# Antibody replacements against a Thermus DUF402 domain-containing protein

Target, a DUF402 domain-containing protein from Thermus: MSSAWAFSWEGFLPLVERGQYVMVVAPVFRERPLMEAIWRRLRDGKGGVYLVGSREAPNDGASYFLVFSYWGAGLYLVDPWPLKPEGSFVLVDGRRGVLGPQVAGLSDPDGKTRELSEEEAKVWWEYGRKLIAAGSEYRYDLKAQALLHVMRRLGLIRR

Starting antibody Fv, numbered sequentially along each chain: VH: EVKLVESGGGLVQPGGSLKLSCATSGFTFSNNSMYWVRQNSEKRLEWVAFINAGGFRTFYADIVKGRFTISRDNAKNTLYLQMSRLKSEDTAMYYCTRRRSISSSESITRENRIDWGQGTLVTVSA VL: DIQMTQTTSSLSASLGDRVTISCRASQDIMGFLNWYQQKPDGTVKLLIFYTDNLESGVPSRFSGSGSGTDYSLTISNLEQEDIATYFCQQDNFNRSTFGGGTKLEIL

In silico complex, binder last:
């Protein structure tokens, strides 16, 4: 079962890979198990991925945000950022979700990261959808081009 | 301001090939995901293909997979659709579309999120 | 793939009327539903994105609603310029499917 150190993704990540719609709302995108599940989904062409971040996410060196600019995800920036780290969430199909700082890959010393009830997931889904509508879709820029070039040279992506 | 101009349509026999072009201006083409969408004579709209900004991720509707290839030349601000082994059901008006985005340095503003071209007609007829 | 159905292919209405156009998805699309207007000259523009958000420059007489599998576009105070065909679209960013369209004519 999950340890006192971190929320266990084991039962949740298959939903991220197989669901119809995945939404992640977080100021930064550093949570490796979650980001890898999203990457596998995008690599396989499934789509339906929406990532909403702060304007700092593209410039955060530990964040996976720039990598996803090339993979066909809906990337959105919101400024000013309206949530504390504890308000970070990932949702699948508006019925399952995880809320807490670990979604962003941030420190969670009080163990606040938890799975949502279906009723909670529906509420957060509507919030996230409105946040996407208020935000702006991120445009691939020169920094993302340089990162992509390096990743291709290292064999981390196909081309 | 934003302009998407399709060309390369025409009359072709079944089994033939065509290459469509979409010339763009008024936005930073290399930062935008692009789509081809078609409309048949019954006015039904059908998504055909997607290509991401970098040009390395492509997706196709099942009905065209293996026959059509989407590509882009970011230096020329041009999107392409290479169509092969054409069938009568490929007869349609072909539109290119784009999804607007912003860079990390731009102010977040509300503006049109999707723009369409005027289309180019492809007719597949014996 | 997700099938999008607009059961009404054609509507007639008078200027000033309120009309509602329906769209149904074969499975829950979670509010990622767009509406497009295609004018008789073939010009296509986005009206509504993600269920109920108006695109920039779209008159407030257009509104959207719905959830799950059932969605609607409503036009209040119908005007002559609203002669068009209206399409719903399921949007998952890198793929999409469209409804069959509803042609709106003004009597």
């Amino acid at each position: 079962m999950s340890s006192a150190w971190a929320f266990s993704w084991e039962g949740f990540l298959p939903l991220v890979e197989r669901g119809q719609y995945v939404m992640v709302v977080a100021p930064v995108f550093r949570e490796r198990p979650l980001m890898e599940a999203i990457w596998r989904r995008l690599r396989d062409g499934k789509g339906g991925v929406y990532l909403v971040g702060s304007r700092e996410a593209p410039n955060d060196g530990a964040s996976y945000f720039l990598v996803f600019s090339y993979w066909g995800a809906g990337l959105y920036l919101v400024d000013p950022w309206p949530l504390k780290p504890e308000g970070s969430f990932v949702l699948v199909d508006g019925r399952r979700g995880v809320l807490g700082p670990q979604v962003a890959g941030l420190s969670d010393p009080d163990g606040k990261t938890r799975e949502l009830s279906e009723e909670e997931a529906k509420v957060w889904w509507e919030y996230g959808r409105k946040l996407i509508a208020a935000g702006s879709e991120y445009r691939y820029d020169l920094k993302a081009q340089a990162l992509l070039h390096v990743m291709r040279r290292l064999g981390l992506i196909r081309r | 301001e934003v302009k998407l101009v399709e060309s390369g349509g025409g009359l072709v026999q079944p089994g033939g090939s065509l290459k469509l072009s979409c010339a763009t201006s008024g936005f930073t083409f290399s930062n935008n995901s692009m789509y081809w969408v078609r409309q048949n004579s019954e006015k039904r709209l059908e998504w055909v293909a997607f290509i991401n900004a970098g040009g390395f991720r492509t997706f196709y509707a099942d009905i065209v997979k293996g026959r059509f290839t989407i590509s882009r030349d970011n230096a020329k601000n041009t999107l392409y659709l290479q169509m092969s082994r054409l069938k009568s059901e490929d007869t349609a008006m072909y539109y290119c579309t784009r999804r607007r985005s912003i860079s990390s340095s731009e102010s977040i503003t509300r503006e049109n999120r999707i723009d369409w071209g005027q289309g180019t007609l492809v007719t597949v007829s014996a | 793939d997700i099938q999008m159905t607009q059961t009404t292919s054609s509507l007639s209405a008078s200027l000033g009327d309120r009309v509602t156009i329906s769209c149904r998805a074969s499975q829950d699309i979670m509010g990622f539903l767009n509406w497009y207007q295609q004018k008789p000259d073939g010009t296509v523009k986005l009206l509504i994105f993600y269920t109920d958000n108006l695109e920039s420059g779209v008159p407030s007489r257009f509104s959207g609603s719905g959830s799950g599998t059932d969605y609607s576009l409503t036009i209040s105070n119908l005007e002559q310029e609203d002669i068009a065909t209206y399409f719903c679209q399921q949007d998952n960013f890198n793929r999409s499917t469209f409804g069959g369209g509803t042609k709106l004519e003004i009597l």

All structures and binding effects here come from computational prediction, not laboratory measurement.

## Heavy p.Arg99Glu + light p.Asp28Glu

Q: Heavy Arg99 in CDR-H3 forms a salt bridge with target Glu137, and light Asp28 in CDR-L1 grazes target Tyr21 and Arg95. Is this variant a predicted upgrade or downgrade?

A: A large downgrade, with no reliable pose. Glutamate may repel target Glu137, though neither replacement is isolated.

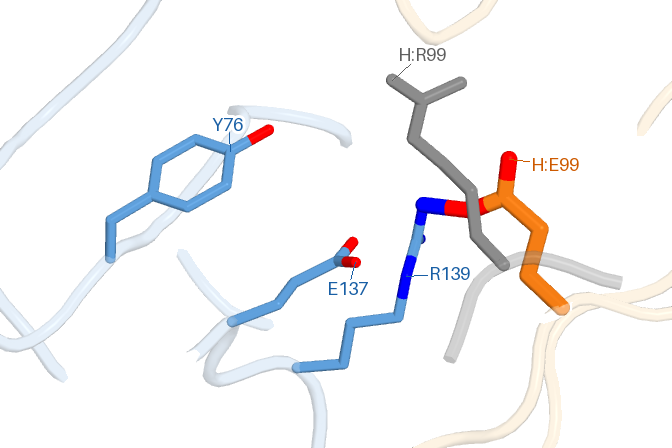
Heavy p.Arg99Glu, old side chain gray and new orange, with target Tyr76, Glu137 and Arg139 in blue. These views use one predicted model apiece and draw its polar contacts as dashes; a bond that most other predictions lack is treated as absent in the text.

## Heavy p.Asn52Asp + p.Arg99Leu + p.Ile102Trp

Q: Heavy Asn52 in CDR-H2 lacks steady contacts, heavy Arg99 pairs with target Glu137, and heavy Ile102 makes backbone hydrogen bonds with target Glu137 and Arg139. Do these replacements strengthen predicted binding?

A: No, it gets much weaker, and the docking is uncertain. Losing the charge pair or crowding the backbone bonds with tryptophan could contribute.

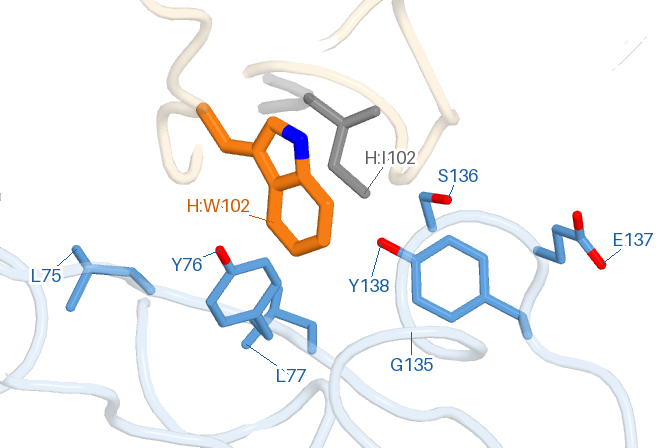
Heavy p.Ile102Trp near target Ser136, Glu137 and Tyr138.

## Heavy p.Asn32Ser + p.Ile102Pro

Q: Heavy Asn32 in CDR-H1 has no steady partner, while heavy Ile102 rests against target Ser136 beside its backbone bonds. Does this variant improve predicted binding?

A: No, a regression, without a dependable pose. Proline lacks an amide hydrogen and may disrupt the backbone pairing, though serine could also matter.

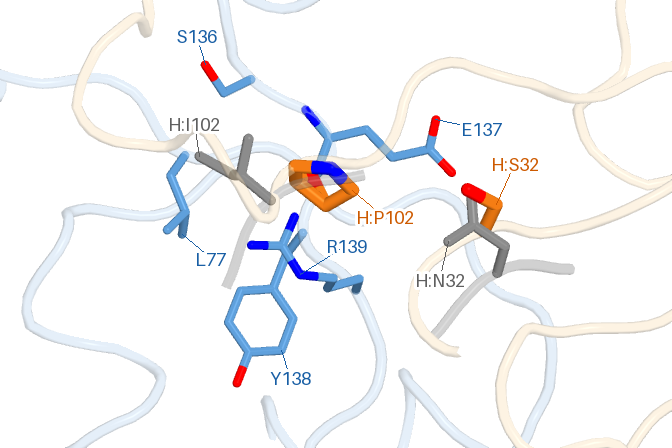
Heavy p.Asn32Ser + p.Ile102Pro with target Ser136, Glu137 and Arg139.

## Heavy p.Ser101Asn

Q: Heavy Ser101 in CDR-H3 lies against target Glu137 and Arg139. Is asparagine's predicted effect on affinity positive, negative or null?

A: Negative. No trustworthy pose emerges, but the larger side chain may fit poorly beside this target loop.

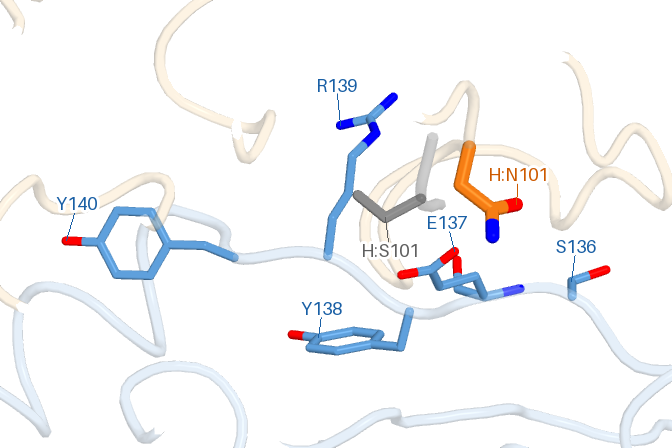
Heavy p.Ser101Asn beside target Glu137 and Arg139.

## Light p.Met30Pro + p.Phe32Asp + p.Asn92Phe

Q: Light Met30 and Phe32 in CDR-L1 both contact target Tyr21 and Trp125, while light Asn92 in CDR-L3 skims target Tyr21 and Gly48. For modelled binding, is this an upgrade or a downgrade?

A: A large downgrade, with the antibody's placement unresolved. Putting a charge among aromatic rings may be costly, but any of the replacements could contribute.

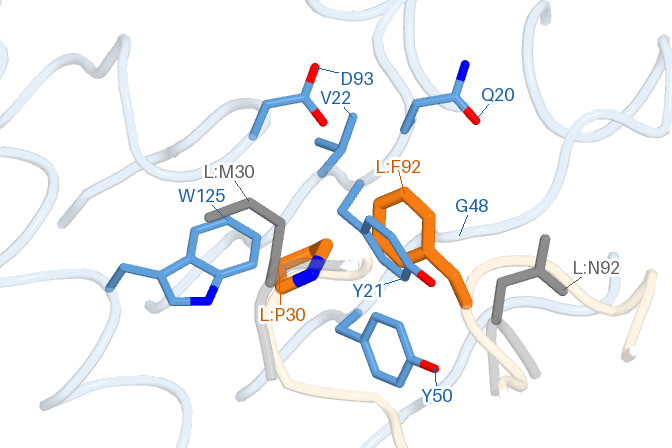
Light p.Met30Pro + p.Asn92Phe, overlaid on the earlier pose, with target Tyr21, Gly48 and Trp125.

## Heavy p.Asn31Gln + light p.Phe93Tyr

Q: Heavy Asn31 in CDR-H1 touches target Arg139, and light Phe93 in CDR-L3 covers target Gly72, Ala73, Gly74 and Glu137. Does this pair strengthen predicted binding?

A: Yes, greatly, and it becomes the baseline. Heavy Gln31 keeps the same partner, while light Tyr93 hydrogen-bonds to target Glu137 and, through backbone, target Tyr50. The added hydroxyl plausibly suits the carboxylate, although credit cannot be divided between the replacements.

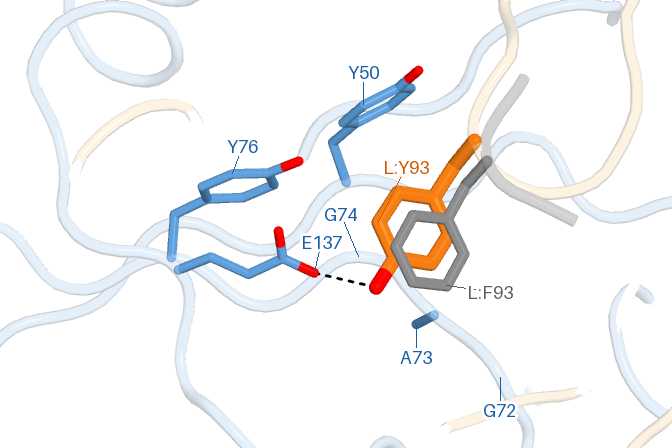
Light p.Phe93Tyr among target Tyr50, Ala73, Gly74 and Glu137.

## Heavy p.Phe56Tyr + heavy p.Arg99Glu + light p.Phe32Asn

Q: Heavy Phe56 in CDR-H2 meets target Tyr70, Tyr140, Leu148 and Arg152, and heavy Arg99 now only brushes target Tyr76 and Glu137. Light Phe32 nestles among target Tyr21, Tyr50 and Trp125. Is this variant a predicted improvement?

A: No, a severe regression, lacking a credible pose. Charge reversal and lost aromatic packing are both plausible causes.

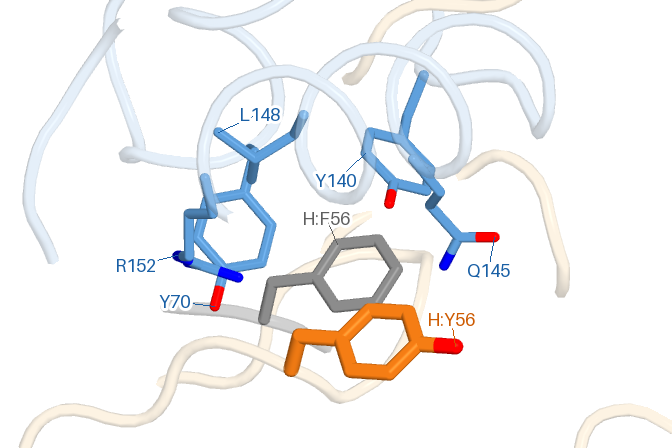
Heavy p.Phe56Tyr with target Tyr70, Tyr140 and Leu148.

## Heavy p.Arg99Tyr

Q: Heavy Arg99, in marginal contact with target Tyr76 and Glu137, changes alone. Is the computed effect on affinity positive, negative or null?

A: Strongly negative. Tyrosine lies against target Glu137 and Arg139, while heavy Gln31 loses its contact with the latter. Glutamate, leucine and tyrosine all remove a positive charge, suggesting that attraction to target Glu137 matters even without close contact.

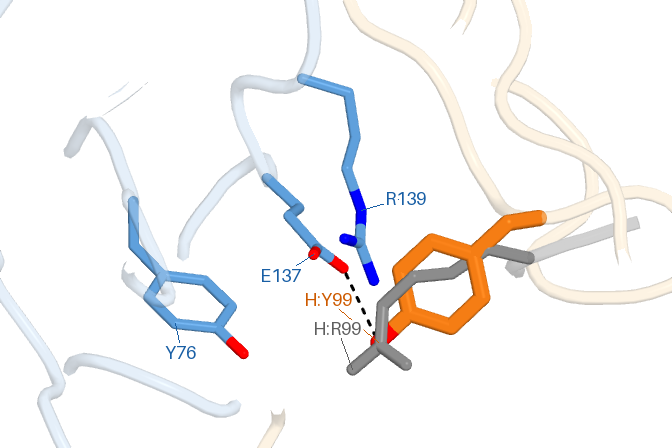
Heavy p.Arg99Tyr near target Glu137 and Arg139, with the old binder overlaid on the new pose.

## Heavy p.Asn32Asp + heavy p.Phe59His + light p.Thr51Tyr

Q: Heavy Phe59 in CDR-H2 rests on target Gly45 and Gly47. Heavy Asn32 grazes target Arg139, as light Thr51 in CDR-L2 does target Arg129. Is the predicted result an upgrade or a downgrade?

A: A large downgrade. Polar histidine may cover the glycine loop less well, but without a reliable pose the cause stays open.

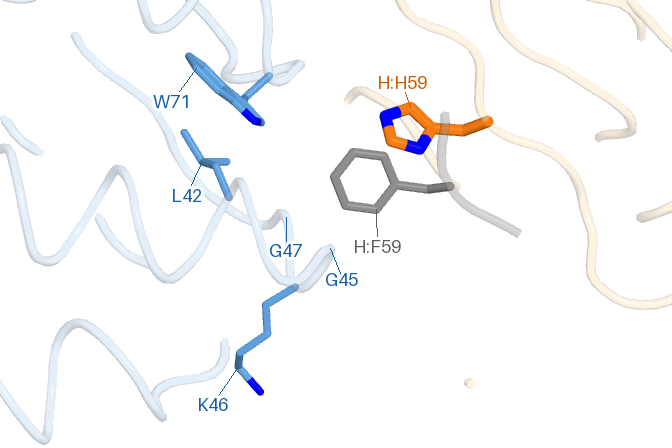
Heavy p.Phe59His beside target Gly45, Lys46 and Gly47.

## Heavy p.Gly54Trp + light p.Met30Ala + light p.Asn53Phe

Q: Heavy Gly54 in CDR-H2 just reaches target Tyr140, and light Asn53 in CDR-L2 skims target Arg129 and Ala133. Light Met30 contacts target Tyr21, Asp93 and Trp125. Do these replacements strengthen modelled binding?

A: Yes, and all three enter the baseline. Heavy Trp54 hydrogen-bonds to target Ser69 and lies against target Tyr70 and Tyr140. Light Phe53 covers target Arg129, Lys130 and Ala133, while light Ala30 retains a backbone hydrogen bond to target Trp125. The new rings probably fill underused surface, though no replacement is isolated.

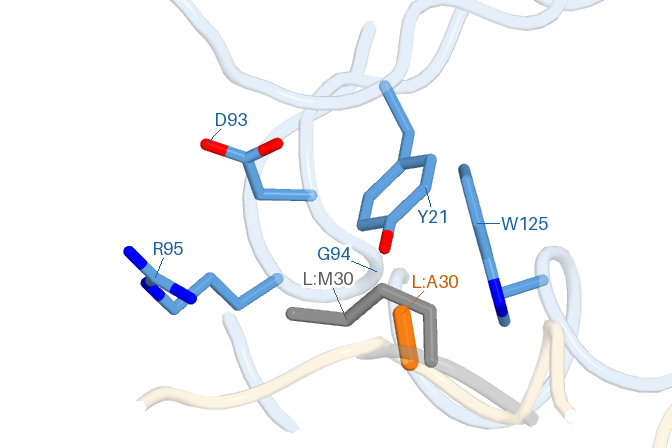
Light p.Met30Ala with target Tyr21, Asp93 and Trp125.

## Light p.Tyr50Gln

Q: Light Tyr50 in CDR-L2 sits against a target helix at Arg129, Ile132 and Ala133. Does glutamine improve predicted binding?

A: Yes, an improvement that becomes the baseline. Glutamine keeps the packing and backbone hydrogen bond with target Arg129. Light Phe32 now reaches that arginine too, and light framework Phe49 gains target Ile132. A slimmer side chain may let these neighbouring rings settle against the helix.

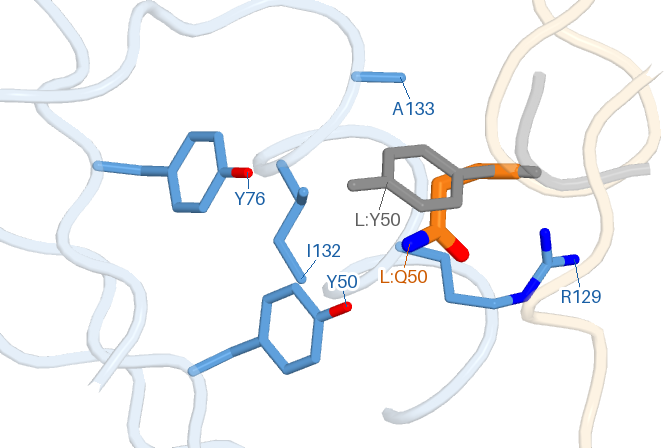
Light p.Tyr50Gln beside target Arg129, Ile132 and Ala133.

## Heavy p.Ser104Trp + light p.Asn94Ser

Q: Heavy Ser104 in CDR-H3 touches target Pro58 and hydrogen-bonds with target Arg55 and Asp141. Light Asn94 in CDR-L3 bonds to the backbone of target Gly48 and Gly72. Is the expected effect on affinity positive, negative or null?

A: Strongly negative. Tryptophan finds new partners in target Leu77, Val78, Asp79 and Ser136, while light Ser94 has no steady contact. The added packing apparently cannot make up for the lost hydrogen bonds.

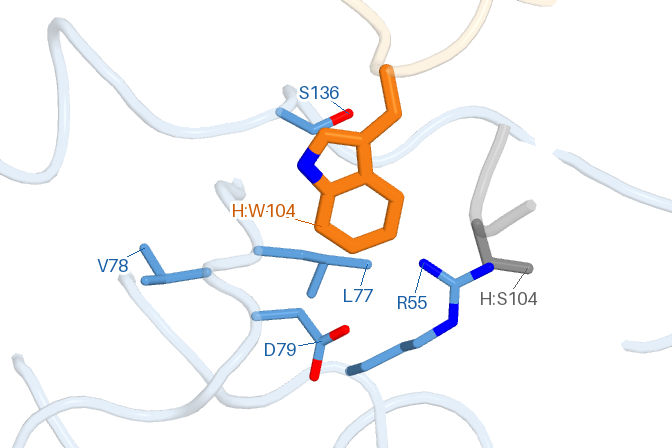
Heavy p.Ser104Trp with target Arg55, Leu77 and Ser136, the old binder overlaid on the new pose.

## Heavy p.Phe59Leu + heavy p.Ser101Thr + light p.Ala30Asp

Q: Heavy Phe59 covers target Gly45 and Gly47, heavy Ser101 meets target Glu137 and Arg139, and light Ala30 touches target Tyr21 and Trp125. Is this variant a predicted upgrade or downgrade?

A: A large downgrade. Leucine scarcely reaches target Gly45, while threonine keeps serine's partners. Aspartate gains a salt bridge with target Arg95 but sits close to target Asp93. Lost packing and charge repulsion may together outweigh that bridge.

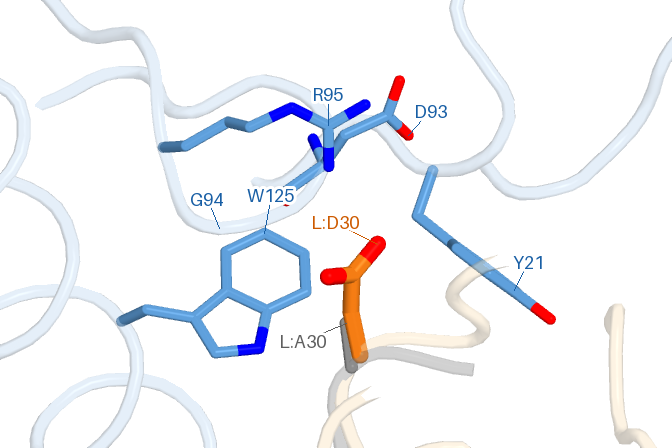
Light p.Ala30Asp near target Asp93, Arg95 and Trp125.

## Heavy p.Ser101Asp + light p.Tyr93Asn

Q: Heavy Ser101 and light Tyr93 both contact target Glu137, the tyrosine with a hydrogen bond. Does replacing them strengthen computed binding?

A: No, it gets far weaker, and the pose shifts. Heavy Asp101 puts negative charge beside target Glu137, and light Asn93 retains only packing with target Tyr50. Repulsion and the missing ring may both contribute.

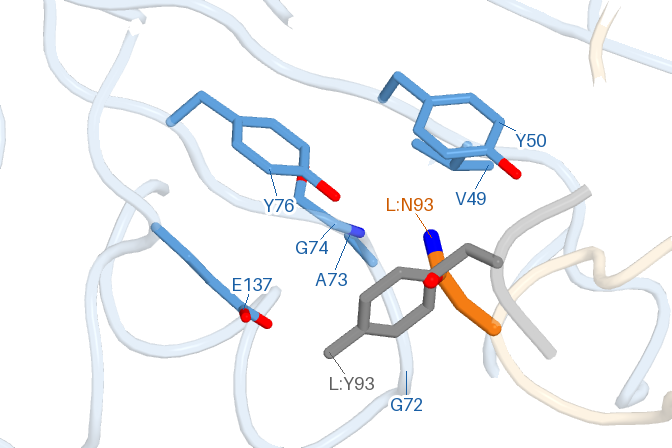
Light p.Tyr93Asn among target Tyr50, Gly74 and Glu137.

## Light p.Asp28Arg

Q: Light Asp28 now forms a salt bridge with target Arg95 and a backbone hydrogen bond with target Gln20. Does arginine improve predicted binding?

A: No, a large regression. It still touches target Arg95, but two positive charges now face each other. Turning attraction into repulsion is the likely cause.

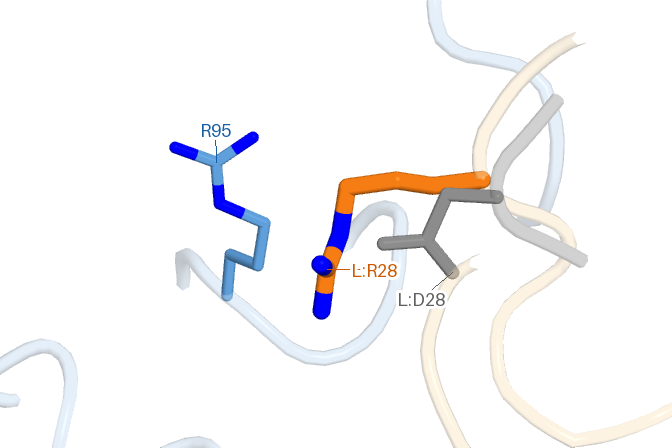
Light p.Asp28Arg beside target Arg95.

## Heavy p.Glu106Asn + light p.Asn92Tyr

Q: Heavy Glu106 in CDR-H3 makes a salt bridge with target Arg139 and a backbone hydrogen bond with target Arg55. Light Asn92 touches target Tyr21 and Gly48. Is the predicted effect on affinity positive, negative or null?

A: Strongly negative. Heavy Asn106 has no steady partner, although light Tyr92 adds hydrogen bonds with target Gln20, Arg41, Gly47 and Gly48. The lost salt bridge may outweigh these gains, or a bulky ring may suit light position 92 poorly.

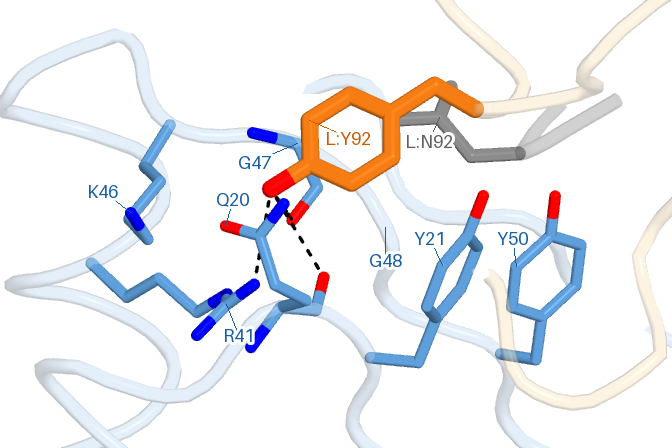
Light p.Asn92Tyr with target Gln20, Tyr21, Arg41 and Gly48.

## What this target wants from a binder

The best design carries heavy p.Asn31Gln + p.Gly54Trp and light p.Met30Ala + p.Tyr50Gln + p.Asn53Phe + p.Phe93Tyr. Its interface is confidently modelled, and its predicted binding is far better than the starting design's.

Its sequence: VH: EVKLVESGGGLVQPGGSLKLSCATSGFTFSQNSMYWVRQNSEKRLEWVAFINAWGFRTFYADIVKGRFTISRDNAKNTLYLQMSRLKSEDTAMYYCTRRRSISSSESITRENRIDWGQGTLVTVSA VL: DIQMTQTTSSLSASLGDRVTISCRASQDIAGFLNWYQQKPDGTVKLLIFQTDFLESGVPSRFSGSGSGTDYSLTISNLEQEDIATYFCQQDNYNRSTFGGGTKLEIL

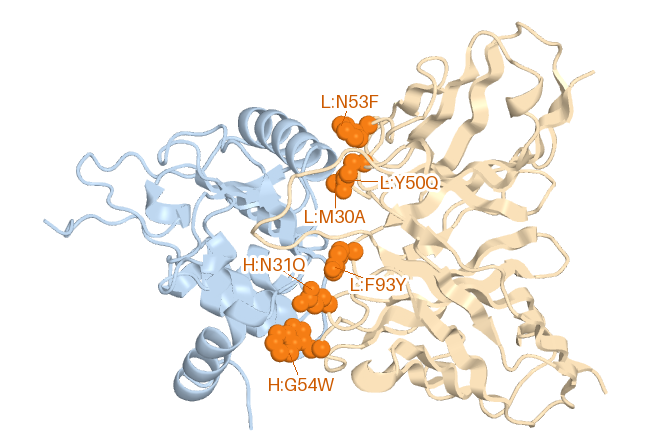
The final complex, target pale blue and binder pale orange, with side chains that differ from the start as orange spheres.

The predictions favor careful matching around the target loop bearing Glu137 and Arg139. That means a positive charge at heavy 99, a small serine at heavy 101, backbone pairing from heavy Ile102, an acid at heavy 106 and tyrosine at light 93. Elsewhere, they favor an acid at light 28 facing target Arg95, and compact hydrogen-bonding residues at heavy 104 and light 94.

The favored designs also place aromatic rings at heavy 54 and 56 against target Tyr70, at heavy 59 over the target's glycine loop, at light 32 among the target's aromatics, and at light 53 by target Ala133. Alanine suffices at light 30, and glutamine is preferred to tyrosine at light 50.

Single replacements support the preferences at heavy 99 and 101 and light 28 and 50; the rest are inferred from combined changes. Overall, the predictions favor keeping like charges apart, keeping proline out of backbone-bonded positions, and avoiding bulk that displaces existing hydrogen bonds.